User: How does a small protein grip a site made mostly of β-strand, where backbone groups need hydrogen-bond partners and greasy side chains lie among charged ones? The target is a phosphoesterase from Bacteroidales, possibly a single domain of it, and the design is an 88-residue minibinder.

Target sequence: MIKIGILSDTHCTFDDPLKRFFAEVDELWHAGDIGSYECAREIAAFKPLLAVHGNCDDHLVRLEYKKFNSFDCEGIRVLITHIGYDPQAKLNLTQINPTIFVCGHTHILKVHNYNGILCINPGAAGIGRQIVRTAIRLTIDGEKIDNLEVLEI

Starting binder: QSSFLSRAASVPLNRLFELGRNFKSLLGKGEYLYSFNLKENTATLRWIYDKDKDKDKDKDKDKDKSFEFGGWRISVDKDGITLERRLN

Computed backbone of the complex, before any changes:
Amino acid sequence: MIKIGILSDTHCTFDDPLKRFFAEVDELWHAGDIGSYECAREIAAFKPLLAVHGNCDDHLVRLEYKKFNSFDCEGIRVLITHIGYDPQAKLNLTQINPTIFVCGHTHILKVHNYNGILCINPGAAGIGRQIVRTAIRLTIDGEKIDNLEVLEI
Amino acid sequence: QSSFLSRAASVPLNRLFELGRNFKSLLGKGEYLYSFNLKENTATLRWIYDKDKDKDKDKDKDKDKSFEFGGWRISVDKDGITLERRLN
């Protein structure tokens, strides 16, 4: 069993509500627009971090975190990228066929099924005017999802 | 493939978010936690408010209360309000 935190679009914000929500997770998945390399280092120092860069990230973030991140988690194939509605990204999803696909960019929380793929956009975790802040915790045990939680600030 | 999505589709995920929006309109500031737990077969909405009120050292520890309404179990404690419902 593994506990996962999922966030995106922090835009240089990783504050106490997020740290409390993620205190018990084993690792974090970040779908990009971290904000700065300094913010990426702060998040990675808090928990093991699997991330991608987003369209607003600086050069140092782009050097360390690629556009796509594909990995296995508890026997589940995972793909992370920032812009999930790119026609090229949709074509890659059909061929890659992950179990879980994580994206961000839109700042809109969405959890849905696309051709047997669990698609997750955790929304924007960062502080901003007129933006609802959201993040996700997920529990995976074997090849099953036991729990999904959404924090809204 | 994922039994979570089958169970989530049969439980109105959008209704839980809709209830949360109504609570934000009524309760205002705070943290809102939405949970789908397949192990316990429950959907939960929790509103958590500022704990500064606990600094009064009131030590009134018997304030947990619960009741049921419309298929939801509603409980109130010192940290917030919780609505809970079994998944179909």

Expert: The starting design pairs its first strand with the target's backbone. Binder Y32, Y34, F36 and L38 hydrogen-bond to target E152, V150, L148 and D146, respectively. The binder's first helix covers nearby hydrophobic residues, including target L109, L118 and V150, while binder K24 and E31 form salt bridges with target E152 and R20. All structures and outcomes here are computed predictions, with no experimental check.

User: Is S35→R bad news for binding?

Expert: Neither good nor bad: predicted binding stays about the same. Binder S35, in the pairing strand, hydrogen-bonds to target N147. Arginine instead forms a salt bridge with target E149, but also comes close to the positive charge of target R137. Attraction and repulsion may roughly cancel. The starting design remains the running best.

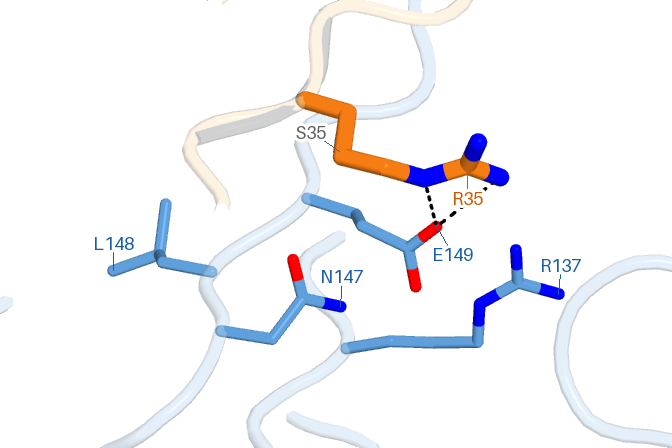
S35→R with target R137, N147, L148 and E149; in the close-ups, the old side chain is gray, the new one orange and target residues blue. The close-ups each come from a single predicted structure, whose polar contacts are dashed; the text follows the consensus of the predictions, so the two can differ.

User: If I introduce Y32→I + N37→T, does binding go down?

Expert: Yes, it is predicted to drop. Both positions lie in the pairing strand. Isoleucine keeps the backbone hydrogen bond to target E152 and adds contact with that residue, while threonine hydrogen-bonds to target N147, which the asparagine only rests against. Binder R21 also gains a salt bridge with target E152. These gains don't explain the decline, and neither mutation can be singled out. The pair is dropped.

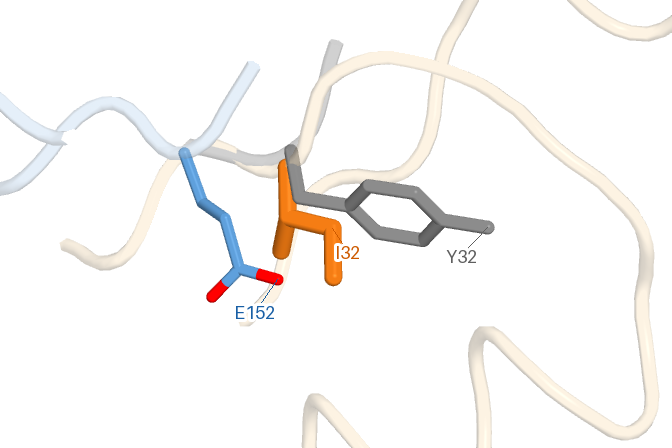
Y32→I with target E152.

User: What does S10→I do to affinity?

Expert: Nothing meaningful; modelled affinity holds steady. Binder S10, in the first helix, has no lasting contact with the target, whereas isoleucine reaches target H112 and N113. Binder S35 meanwhile switches its hydrogen bond from target N147 to E149. A greasy side chain may gain little against such polar partners. The serine stays.

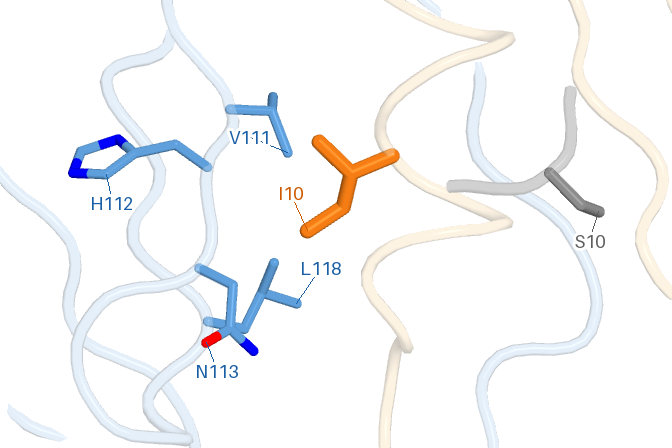
S10→I with target V111, H112, N113 and L118, the old binder laid onto the new pose.

User: Would S35→Y be bad news?

Expert: Yes, predicted binding is far worse. In place of the serine design, with its hydrogen bond to target N147, comes one that cannot be placed reliably on the target, so there are no new contacts to read. Since arginine fits here, size alone seems an unlikely cause. A rigid ring may be unable to bend away as a flexible chain can. The starting design is still the running best.

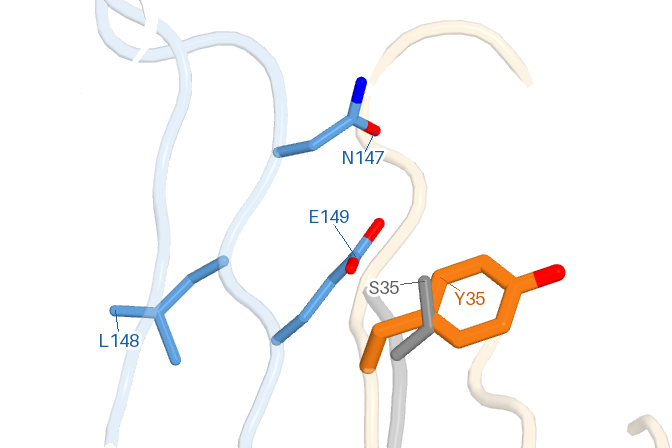
S35→Y with target N147, L148 and E149.

User: And with F36→I, does binding go down?

Expert: No, it is predicted to go up. Both residues make the same backbone hydrogen bond to target L148, and the differences appear elsewhere. Binder S6 now hydrogen-bonds to target N113 and nestles against it and L118. Binder F4 and L5 lose their contacts with target I145 and L118, respectively, and binder S35 lets go of target N147. Isoleucine is β-branched and suits a strand, and its smaller bulk may let the helix settle differently. F36→I is carried forward in the new running best.

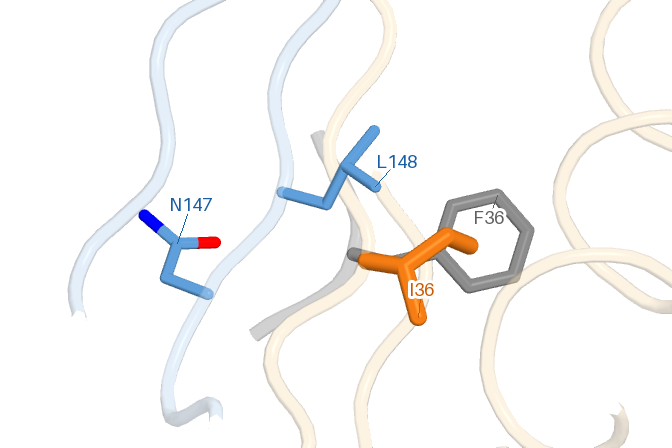
F36→I with target N147 and L148.

User: What does Y34→H do to affinity?

Expert: It lowers predicted affinity sharply. Binder Y34, in the middle of the pairing strand, lies against target V150 and E152 and hydrogen-bonds to E152. Histidine retains only the backbone bond to V150. Binder S6 and R7 also lose packing against the target, despite some new contacts elsewhere. The smaller, more polar ring probably cannot cover the valine as tyrosine does. Y34 stays.

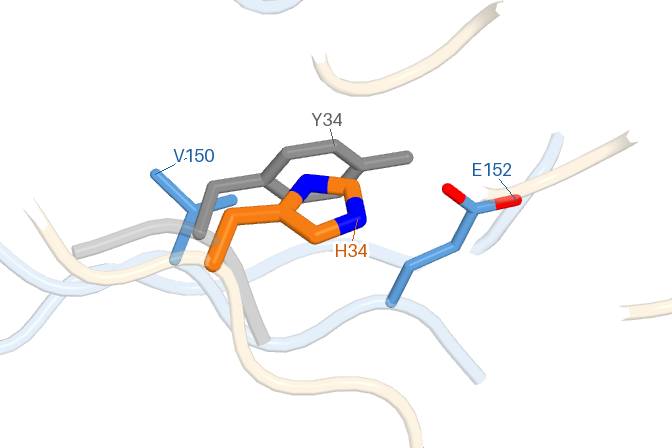
Y34→H with target V150 and E152.

User: Is E31→L + L33→Q bad news for the binder?

Expert: Yes, the model has it binding much less well. At the start of the pairing strand, binder E31 forms a salt bridge with target R20, and binder L33 rests on target F21. Leucine at 31 gives up the salt bridge for contact with target I153, while glutamine at 33 only grazes F21 and its neighbours. Losing either the charge pair or the hydrophobic contact could be costly, and this round cannot separate them. Neither mutation is kept.

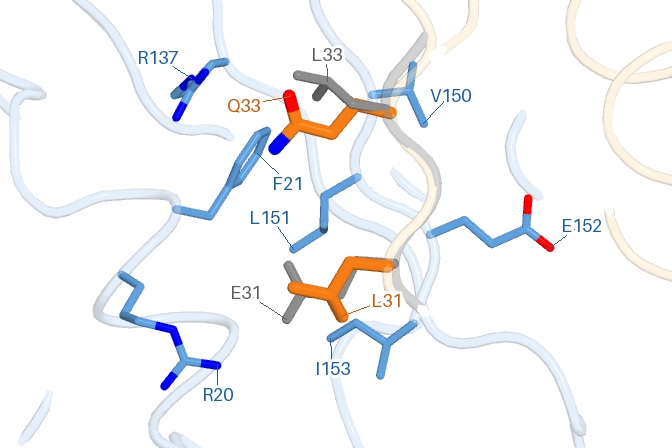
E31→L + L33→Q with target R20, F21, R137, V150, L151, E152 and I153.

User: If I make G30→A + Y32→N, does binding fall?

Expert: Yes, it falls steeply in the prediction. Binder G30 brushes target E152 and I153, while alanine makes no persistent contact. Asparagine at 32 keeps the backbone bond to target E152 and adds another hydrogen bond to it. But the binder shifts, and its S6 loses hold of target N113 and L118. Glycine's backbone freedom or tyrosine's ring may help set the pose. The running best keeps both.

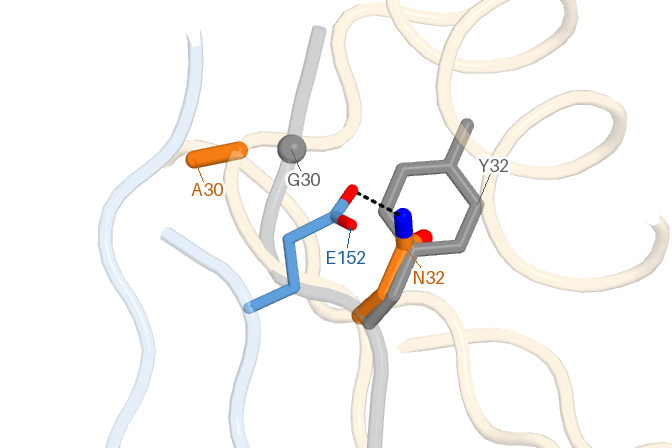
G30→A + Y32→N with target E152.

User: How does N22→D + Y49→K affect affinity?

Expert: It raises predicted affinity. Position 22 is in the binder's first helix and 49 in its second strand, and neither has steady contact with the target before or after. Elsewhere, binder N14 gains a hydrogen bond to the backbone of target V111, and binder Y34 loses its hydrogen bond to target E152. The effect may be indirect, through the binder's fold or surface charge, but the contacts don't settle that or say which mutation matters. Both join F36→I in the running best.

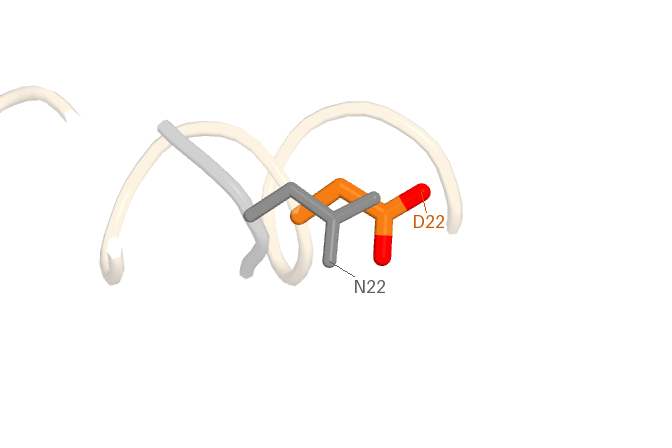
N22→D, with no target residue close enough to be drawn.

User: Is N37→K bad news?

Expert: Yes, the predicted loss is large. Binder N37, in the pairing strand, only lightly touches target D146 and N147, yet with lysine there the model finds no trustworthy pose. A positive charge near an aspartate looks attractive on paper, and the contacts don't explain the result. The asparagine stays.

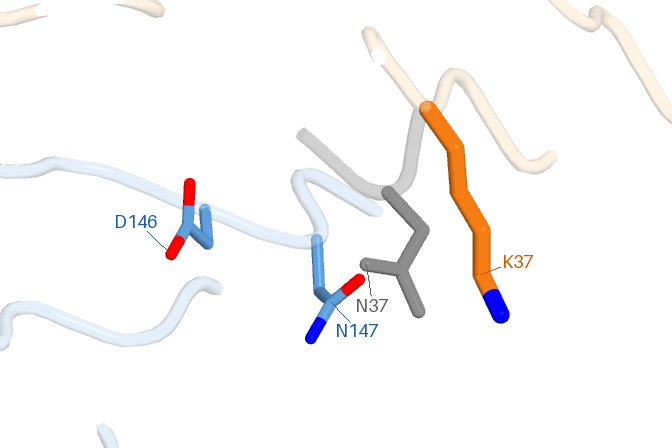
N37→K with target D146 and N147.

User: If I introduce E31→Y, does binding go down?

Expert: Yes, computed binding drops a long way. Tyrosine cannot replace the glutamate's salt bridge with target R20, and no dependable complex emerges. This mutation stands alone, so position 31 itself matters. Together with the earlier round that put leucine here, it suggests that the negative charge helps anchor this end of the strand. E31 is retained.

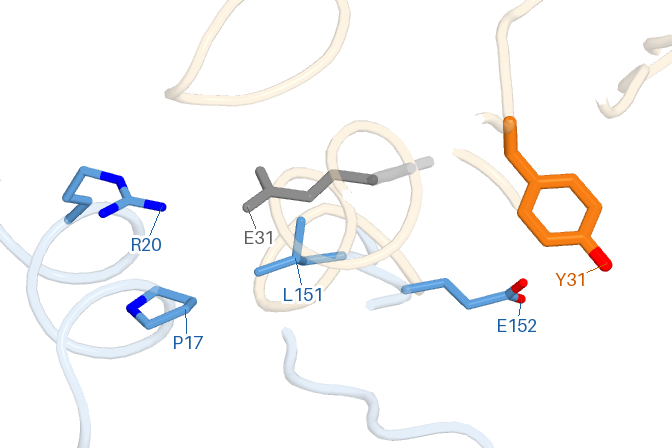
E31→Y with target P17, R20, L151 and E152, the variant laid onto the earlier design's pose.

User: What does S10→I + S35→R do to affinity?

Expert: Nothing meaningful is predicted. In the running best, binder S10 already touches target V111 and H112, and isoleucine extends that to N113. Arginine at 35 replaces the serine's hydrogen bond to target E149 with a salt bridge, again near target R137. Meanwhile binder S6 and N14 lose their hydrogen bonds to the target backbone, and binder R7 leaves target N113. Gains and losses seem to balance, and the running best is unchanged.

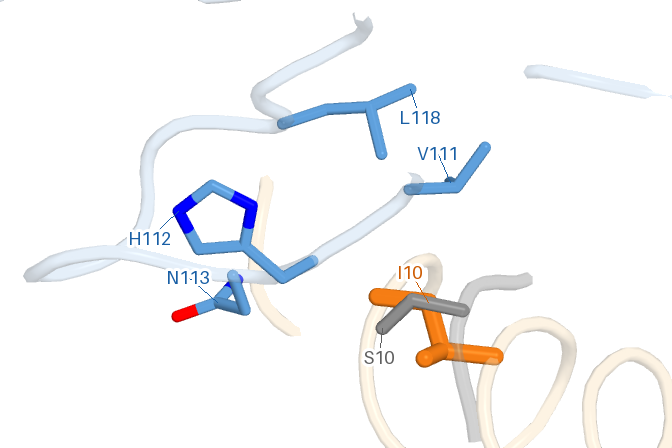
S10→I with target V111, H112, N113 and L118.

User: Would I36→L + L38→I be bad news?

Expert: Yes, predicted binding is much worse. Binder I36 and L38, the latter in the loop just past the strand, make backbone hydrogen bonds to target L148 and D146. After the swap, the binder has no reliable placement. The two residue types differ only in where they branch, so shape probably matters here, though either position could be responsible. The swap is discarded.

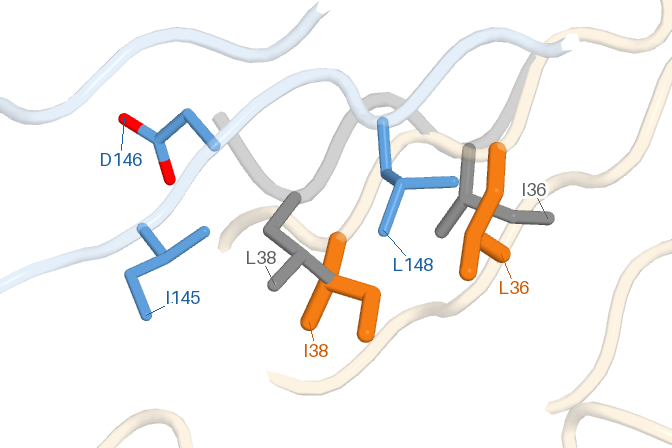
I36→L + L38→I with target I145, D146 and L148.

User: If I put S35→R alone into the running best, does binding go down?

Expert: No, it holds steady in the model. Where serine touches and hydrogen-bonds to target E149, arginine forms a salt bridge and also leans on target N147, with target R137 still close. The helix keeps its contacts, suggesting that their loss in the combined round involves S10→I. With no predicted gain, S35 stays.

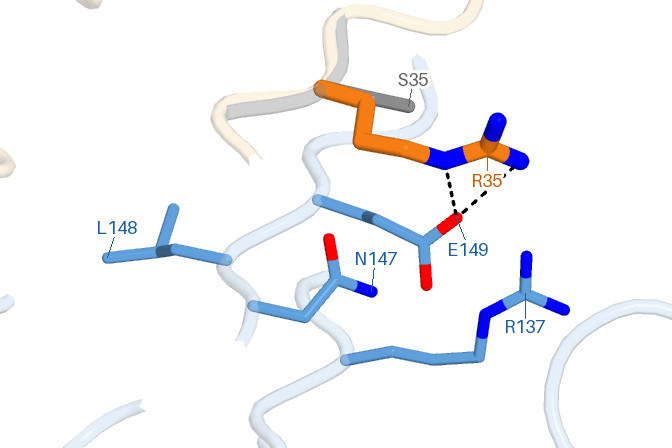
S35→R with target R137, N147, L148 and E149.

User: What does L5→F + Y32→S do to affinity?

Expert: It lowers predicted affinity greatly. Binder L5, early in the helix, only skims target E143, K144 and I145, whereas phenylalanine settles against target I117 and L118. Serine at 32 preserves the backbone bond to target E152. The pose shifts, however, and binder S6 loses its hydrogen bonds to target N113 and the I117 backbone. The new ring may displace the helix, or losing the tyrosine may unsettle the strand. Neither mutation is carried forward.

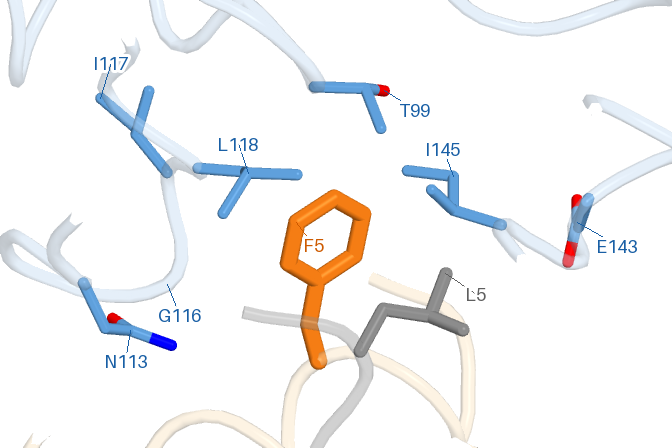
L5→F with target T99, N113, G116, I117, L118, E143 and I145.

User: Which design comes out best overall?

Expert: The one carrying N22→D + F36→I + Y49→K. It is predicted to bind far better than the starting design, with a confidently modelled interface.

Final binder: QSSFLSRAASVPLNRLFELGRDFKSLLGKGEYLYSINLKENTATLRWIKDKDKDKDKDKDKDKDKSFEFGGWRISVDKDGITLERRLN

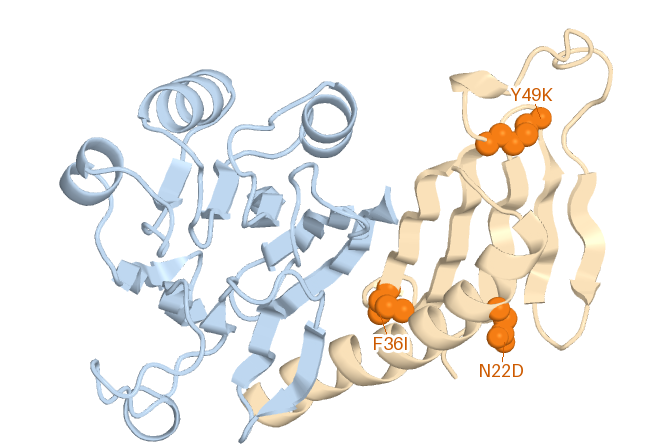
The whole final complex, with the target pale blue, the binder pale orange and the side chains that differ from the start as orange spheres.

User: So what does this target want from a binder?

Expert: The predictions favor a strand paired with the target's backbone from D146 to E152, through binder positions 32, 34, 36, 38 and 39. Along it, they favor glutamate at 31 facing target R20, tyrosine at 34 covering target V150, and isoleucine over phenylalanine at 36. Position 35 accepts serine or arginine. Y32, L33 against target F21, and L38 look worth keeping, though each is replaced only alongside another mutation.

In the helix, the favored design uses polar S6 and N14 for hydrogen bonds to target N113 and the backbone of I117 and V111. Hydrophobic L13 and F17 cover the patch of target L109, V111, L148 and V150, and K24 pairs with target E152. Away from the interface, D22 and K49 are favored as a pair.

The predictions argue against removing the charge at 31, histidine at 34, tyrosine at 35, lysine at 37, and swapping the residues at 36 and 38. They also give little reason to chase an extra contact that costs the helix its existing hydrogen bonds.